Engineer: The target is chloramphenicol acetyltransferase, with this sequence: MSNYQIIELANWPRAEHFKFYQLATHPWFNIIADIDANNLLAYCKNKQLSFFHAYLYLTQVVINELEPFKLRIVDNEVRLYEKIKVSCAILADDEMMRFCGFPYANSFSDFDKKARIAQETAKASPFVASQFVGGEKAQDEVHMSVIPWVSFSSFTNARNTAAIDSIPKIVYGKATRTMQGLMMPLSVEVHHGVMDGLYVGRFFERIQQLFNEPETYLVD

The starting minibinder is: SDYPNNPEKAYELMLELLKLAKRFAKAGDYEKYEEARSILLAVLEDEDGNVEIYDKAVEFVAANQ

In silico complex, binder last:
């Protein structure tokens, strides 16, 4: 579990907005937009790199650059985590989903090496809901899904709506060749208590930049 | 142990843990699978060369040969 500090509400400029959204029965909001994956996919093919691991890693990088994406609401506290790792639903050989936590890494080559091991481990598991018995959800993660069969224009994440759950949910869809490029839908769903649309917009701008410049952001 | 300071040995340890996790899952021993997975993820996530994490992993591998 990553280290965190507790936000002092008395000194936090967002404290009144946070309190307002604590009153909401549905405090999450979702923004979907396309990103251009042309440069990233071409780079990965040329260098024989995993496209999937590449955009998981770039997501880890962007999440950790944007402070609101590292905020978590736990036990009436707002926590700022030092590091956030990605977790993703992956498809096992039985065509059923498994949750895979991807170890944090400071470079893509290290991320990719560890991801291959983590992914094989997760695929070998049975899906057992009781794997979370006796523990809280790890808060130093974002929860990802990949829907490579659908170029979606709308997406709704399954969730326990009775739970306080401030973990961002990030979903990538099917990339489709268009006149604008290789367009890949990206769904970002976040808790409104910890951020507004501005930071979701910053996430989209930054991830697009990293996707456009893989020779900068995937090189050790 | 020298595992935190030797990337090749650390990687070999990770592969042994993965092999054990696969073996336990195939055998239906899901308690041992979860133990192996938890230890493996701790090794994979360690950035500081924590000897205790690696020592636990070495002990687990030795105990389950």
């Amino acid at each position: 579990m990553s280290n965190y500090q507790i936000i002092e509400l008395a000194n936090w400029p967002r404290a009144e907005h946070f309190k307002f959204y604590q009153l909401a029965t549905h405090p999450w909001f979702n923004i979907i937009a396309d990103i251009d994956a042309n440069n990233l996919l071409a780079y990965c093919k040329n260098k024989q790199l995993s496209f999937f691991h590449a955009y998981l890693y770039l997501t880890q990088v962007v999440i950790n650059e944007l402070e609101p994406f590292k905020l978590r609401i736990v036990d009436n506290e707002v926590r700022l985590y030092e590091k956030i790792k990605v977790s993703c639903a992956i498809l096992a050989d039985d065509e059923m989903m498994r949750f895979c936590g991807f170890p944090y890494a400071n470079s893509f080559s290290d991320f990719d090496k560890k991801a291959r091991i983590a992914q094989e481990t997760a695929k070998a598991s049975p899906f057992v809901a009781s794997q979370f018995v006796g523990g809280e959800k790890a808060q130093d993660e974002v929860h990802m899904s990949v829907i490579p069969w659908v170029s979606f224009s709308s997406f709704t994440n399954a969730r326990n709506t009775a739970a306080i759950d401030s973990i961002p949910k990030i979903v990538y869809g099917k990339a489709t060749r268009t006149m604008q490029g290789l367009m890949m839908p990206l769904s970002v769903e976040v808790h409104h208590g910890v951020m507004d649309g501005l930071y979701v917009g910053r996430f989209f701008e930054r991830i697009q930049q990293l996707f456009n410049e893989p020779e900068t952001y995937l090189v050790d | 142990s020298d595992y935190p300071n030797n990337p090749e040995k650390a990687y070999e340890l990770m592969l042994e843990l993965l092999k054990l996790a696969k073996r336990f899952a195939k055998a239906g021993d899901y308690e041992k699978y979860e133990e192996a997975r938890s230890i493996l993820l701790a090794v994979l996530e360690d950035e500081d060369g924590n000897v205790e994490i690696y020592d636990k992993a070495v002990e687990f591998v030795a105990a389950n040969q």

Analyst: All structures and binding changes here are computed predictions, not laboratory measurements.

Engineer: The first round is E45->D, in the binder's second helix. What does a shorter acid do?

Analyst: It ranks about level, so the start remains the incumbent. Aspartate keeps the salt bridge to target K85 but gives up glutamate's packing against K85 and P103. Elsewhere, binder Y33 gains contact with target P126.

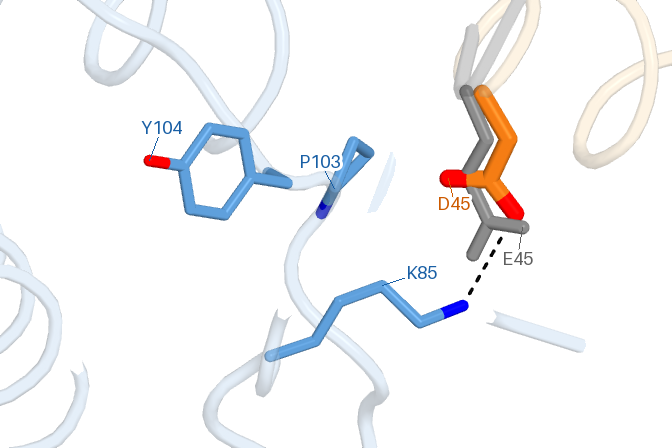
E45->D, with the old side chain gray, the new one orange, and target K85, P103 and Y104 blue. Dashes in these pictures mark polar contacts in a single prediction; only those that persist from model to model count as bonds in the text.

Engineer: What about A25->K, in the first helix?

Analyst: The replacement is predicted to be tolerated, without a gain, so A25 stays. Alanine rests against target A124, whereas lysine hydrogen-bonds to its backbone. The pose shifts, and binder L18, Y30 and Y33 lose contacts, which may offset the new bond.

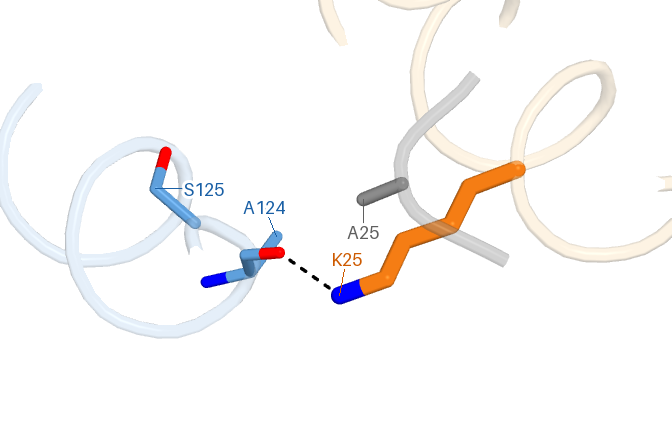
A25->K beside target A124 and S125.

Engineer: And E45->F, exchanging the acid for an aromatic ring?

Analyst: It ranks far higher and becomes the incumbent. The salt bridge goes, but the ring lies against target K85, G101, F102 and P103. Binder Y33 gains contacts with target S125 and P126, while binder L44 loses a backbone hydrogen bond to target K114. Covering this patch probably matters more than pairing charges.

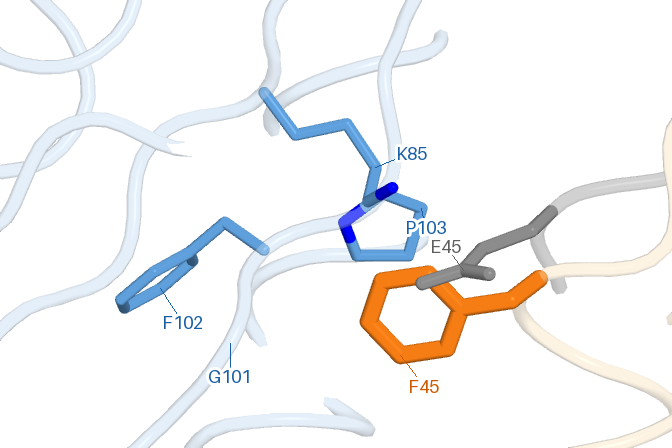
E45->F with target K85, G101, F102 and P103.

Engineer: How does Y11->A fare in the first helix?

Analyst: That variant is expected to be a weaker binder, so Y11 is kept. Tyrosine spans target K113 and I117, while alanine only grazes I117. Binder L15, Y30 and Y33 also lose contacts, suggesting that the large side chain helps seat the binder.

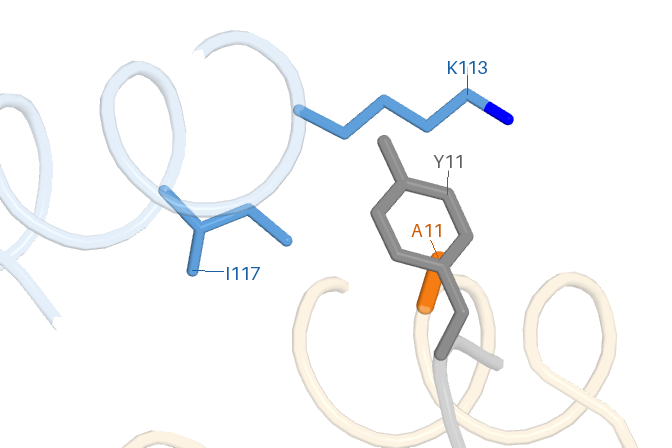
Y11->A near target K113 and I117.

Engineer: What happens with R37->Y, in the second helix?

Analyst: It ranks far lower, and the incumbent stands. Tyrosine keeps arginine's contact with target T121 and adds a hydrogen bond to target S125. However, binder L18, Y30 and Y33 lose contacts, and binder E47 comes near the like charge of target D140. These changes may outweigh the new salt bridges that form elsewhere.

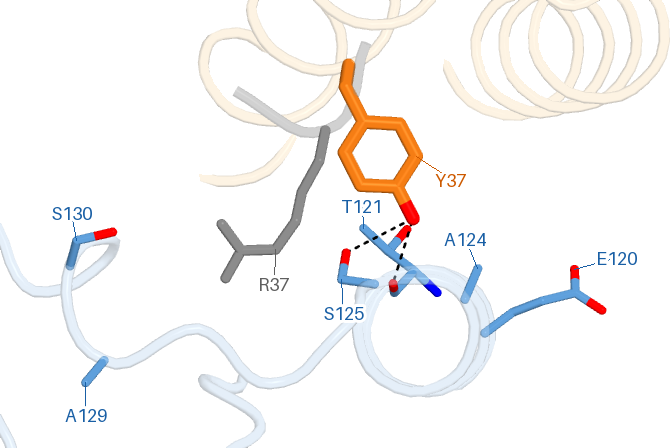
R37->Y among target E120, T121, A124 and S125.

Engineer: Next is A21->V, adding a little bulk to the first helix.

Analyst: This is superior by the score and is carried forward alongside F45. Alanine has no consistent contact with the target, and valine just brushes target A124. Binder Y33 trades its hydrogen bonds to the target backbone for one to target S125. A subtle change in seating is possible, but the contacts offer no clear explanation.

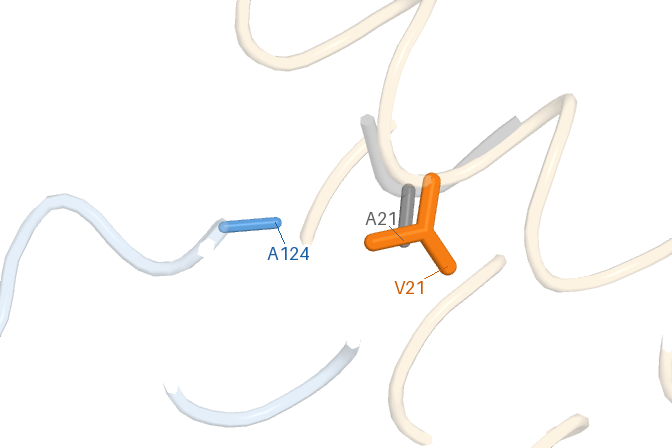
A21->V next to target A124.

Engineer: What does F45->V do, with a smaller nonpolar side chain?

Analyst: It is predicted to be severely damaging, so F45 stays. The ring's contacts with target K85 and G101 through P103 disappear, and valine makes no lasting ones of its own. It seems too short to reach the patch.

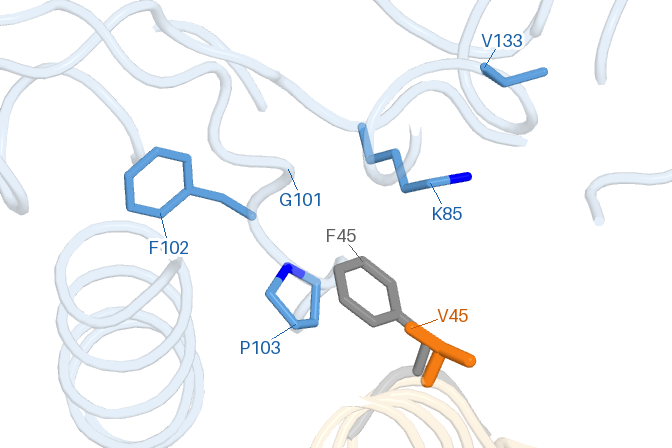
F45->V with target K85, G101, F102, P103 and V133.

Engineer: And its neighbor in the helix, with L44->V?

Analyst: The design ranks lower and is set aside. Leucine touches target P103, K114, I117 and A118, whereas valine reaches only P103. Binder R37 and L41 pick up contact with target T121, apparently too little to compensate.

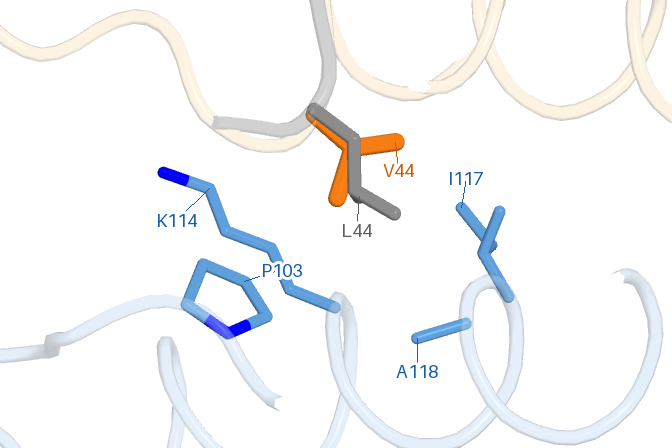
L44->V among target P103, K114, I117 and A118.

Engineer: How does F45->E compare, restoring the starting residue with V21 now present?

Analyst: By the score it is inferior, and F45 is retained. Glutamate recovers the salt bridge to target K85, but the ring's packing is gone, and binder L44 loses target P103. The drop is smaller than with valine here, perhaps because the charge pair preserves some attachment.

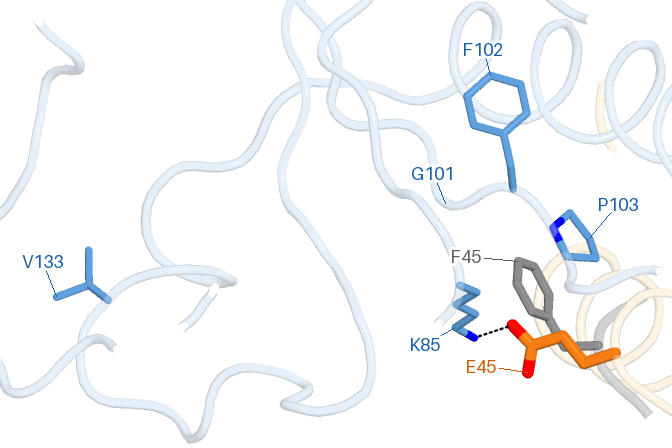
F45->E beside target K85, G101, F102 and P103.

Engineer: What comes of L40->Y, in the second helix?

Analyst: A much weaker binder is expected, so L40 remains. Leucine sits against target I117 and T121. With tyrosine the binder cannot be placed reliably, so crowding by the larger ring is only a plausible guess.

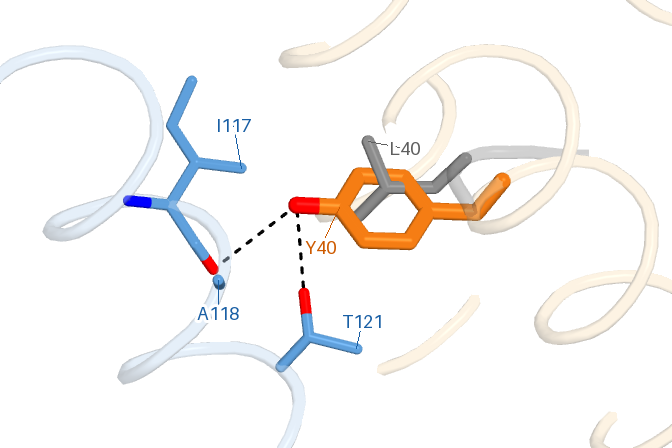
L40->Y with target I117, A118 and T121.

Engineer: This round introduces a charge, L44->D. How does it rank?

Analyst: Far lower, leaving the incumbent unchanged. Aspartate still touches target P103, K114 and I117, and it hydrogen-bonds to the backbone of A118. The likely cost is stripping water from a charged group at a site that suits leucine, which the hydrogen bond may not repay.

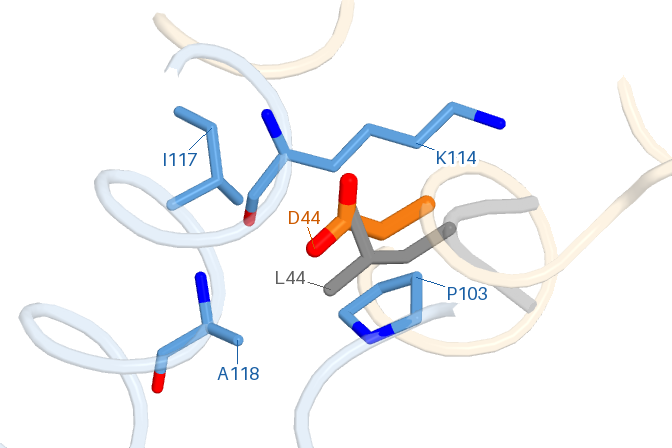
L44->D among target P103, K114, I117 and A118.

Engineer: Back in the first helix, what about M14->F?

Analyst: It is predicted to be advantageous, and F14 joins V21 and F45 in the incumbent. Both methionine and phenylalanine lean on target I117, so the contacts alone do not explain the gain. The stiffer, broader ring may fill the space better.

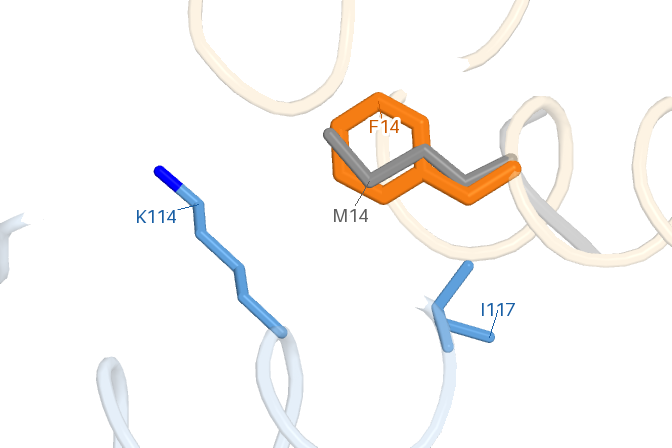
M14->F near target K114 and I117.

Engineer: And L40->M, a flexible side chain of similar size?

Analyst: The replacement is predicted to be highly damaging and is dropped. Leucine's fit against target I117 and T121 gives way to an uncertain pose, with no trustworthy contacts to inspect. Since methionine and tyrosine both fare badly, the position may need leucine's particular branched shape.

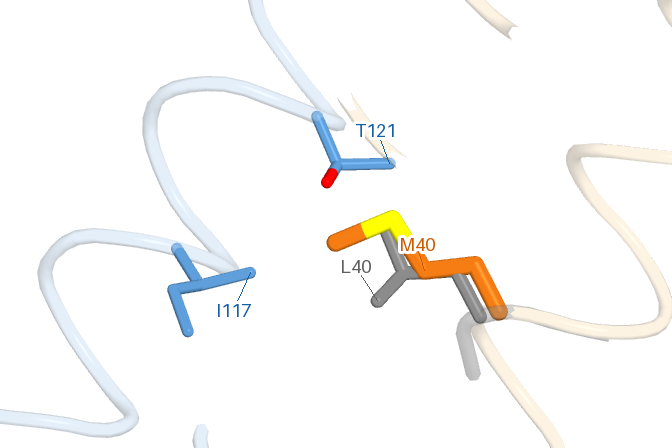
L40->M beside target I117 and T121.

Engineer: What does Y33->F do, removing a hydroxyl in the second helix?

Analyst: This design is expected to be a stronger binder and takes over as the incumbent. The hydrogen bond to target S125 is lost, but the ring still meets S125 and P126 and adds A124. Binder L18 and Y30 lose contact with target T121 and P126, respectively. Ring packing appears to matter more here than the hydroxyl.

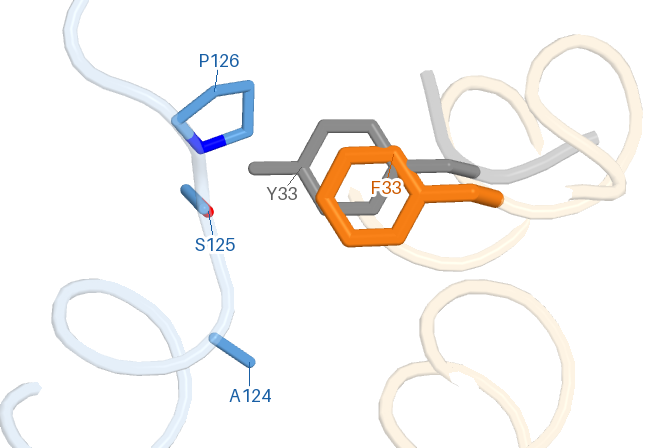
Y33->F with target A124, S125 and P126.

Engineer: How about E47->W, in the loop after the second helix?

Analyst: It ranks lower, so E47 stays. Tryptophan lies against target S2, K83 and Y104 but gives up the salt bridge to K83. At this position the charge pair seems worth more than the added surface.

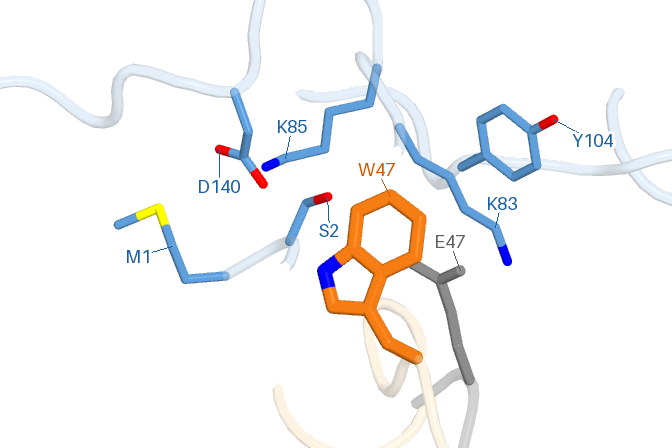
E47->W near target S2, K83, K85 and Y104.

Engineer: Which design is best overall?

Analyst: The one carrying M14->F + A21->V + Y33->F + E45->F. It ranks far higher than the start, and its interface is predicted with confidence.

Its sequence is: SDYPNNPEKAYELFLELLKLVKRFAKAGDYEKFEEARSILLAVLFDEDGNVEIYDKAVEFVAANQ

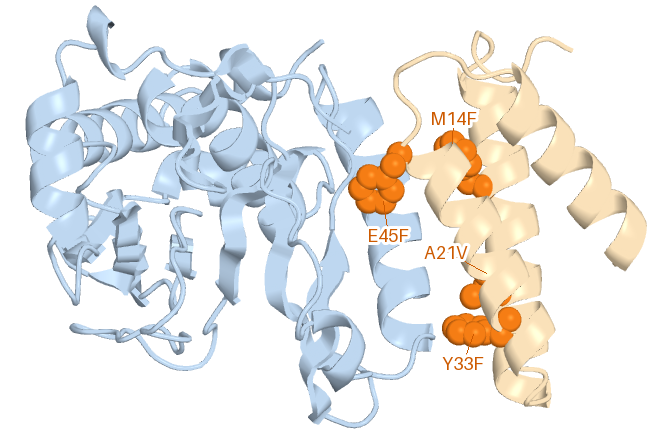
The whole final complex, with the target pale blue, the binder pale orange and the side chains that differ from the start as orange spheres.

Engineer: What does this target want from a binder?

Analyst: The predictions favor closely fitted, mostly nonpolar side chains along the target helix bearing I117 and T121. On the binder, that means rings at Y11 and F14 and leucines at L40 and L44. They also favor a phenylalanine at each end, with binder F45 covering target K85 and G101 through P103, and binder F33 covering target A124 through P126. Valine is preferred to alanine at binder position 21.

Around this core, binder E47 pairs with target K83, and binder R37 hydrogen-bonds to target S125. Binder K22 pairs with target E120, though no round tests its importance.

The predictions argue against small side chains at binder positions 11, 44 and 45, an acid at 44, tyrosine or methionine at 40, and the aromatic replacements tried at 37 and 47.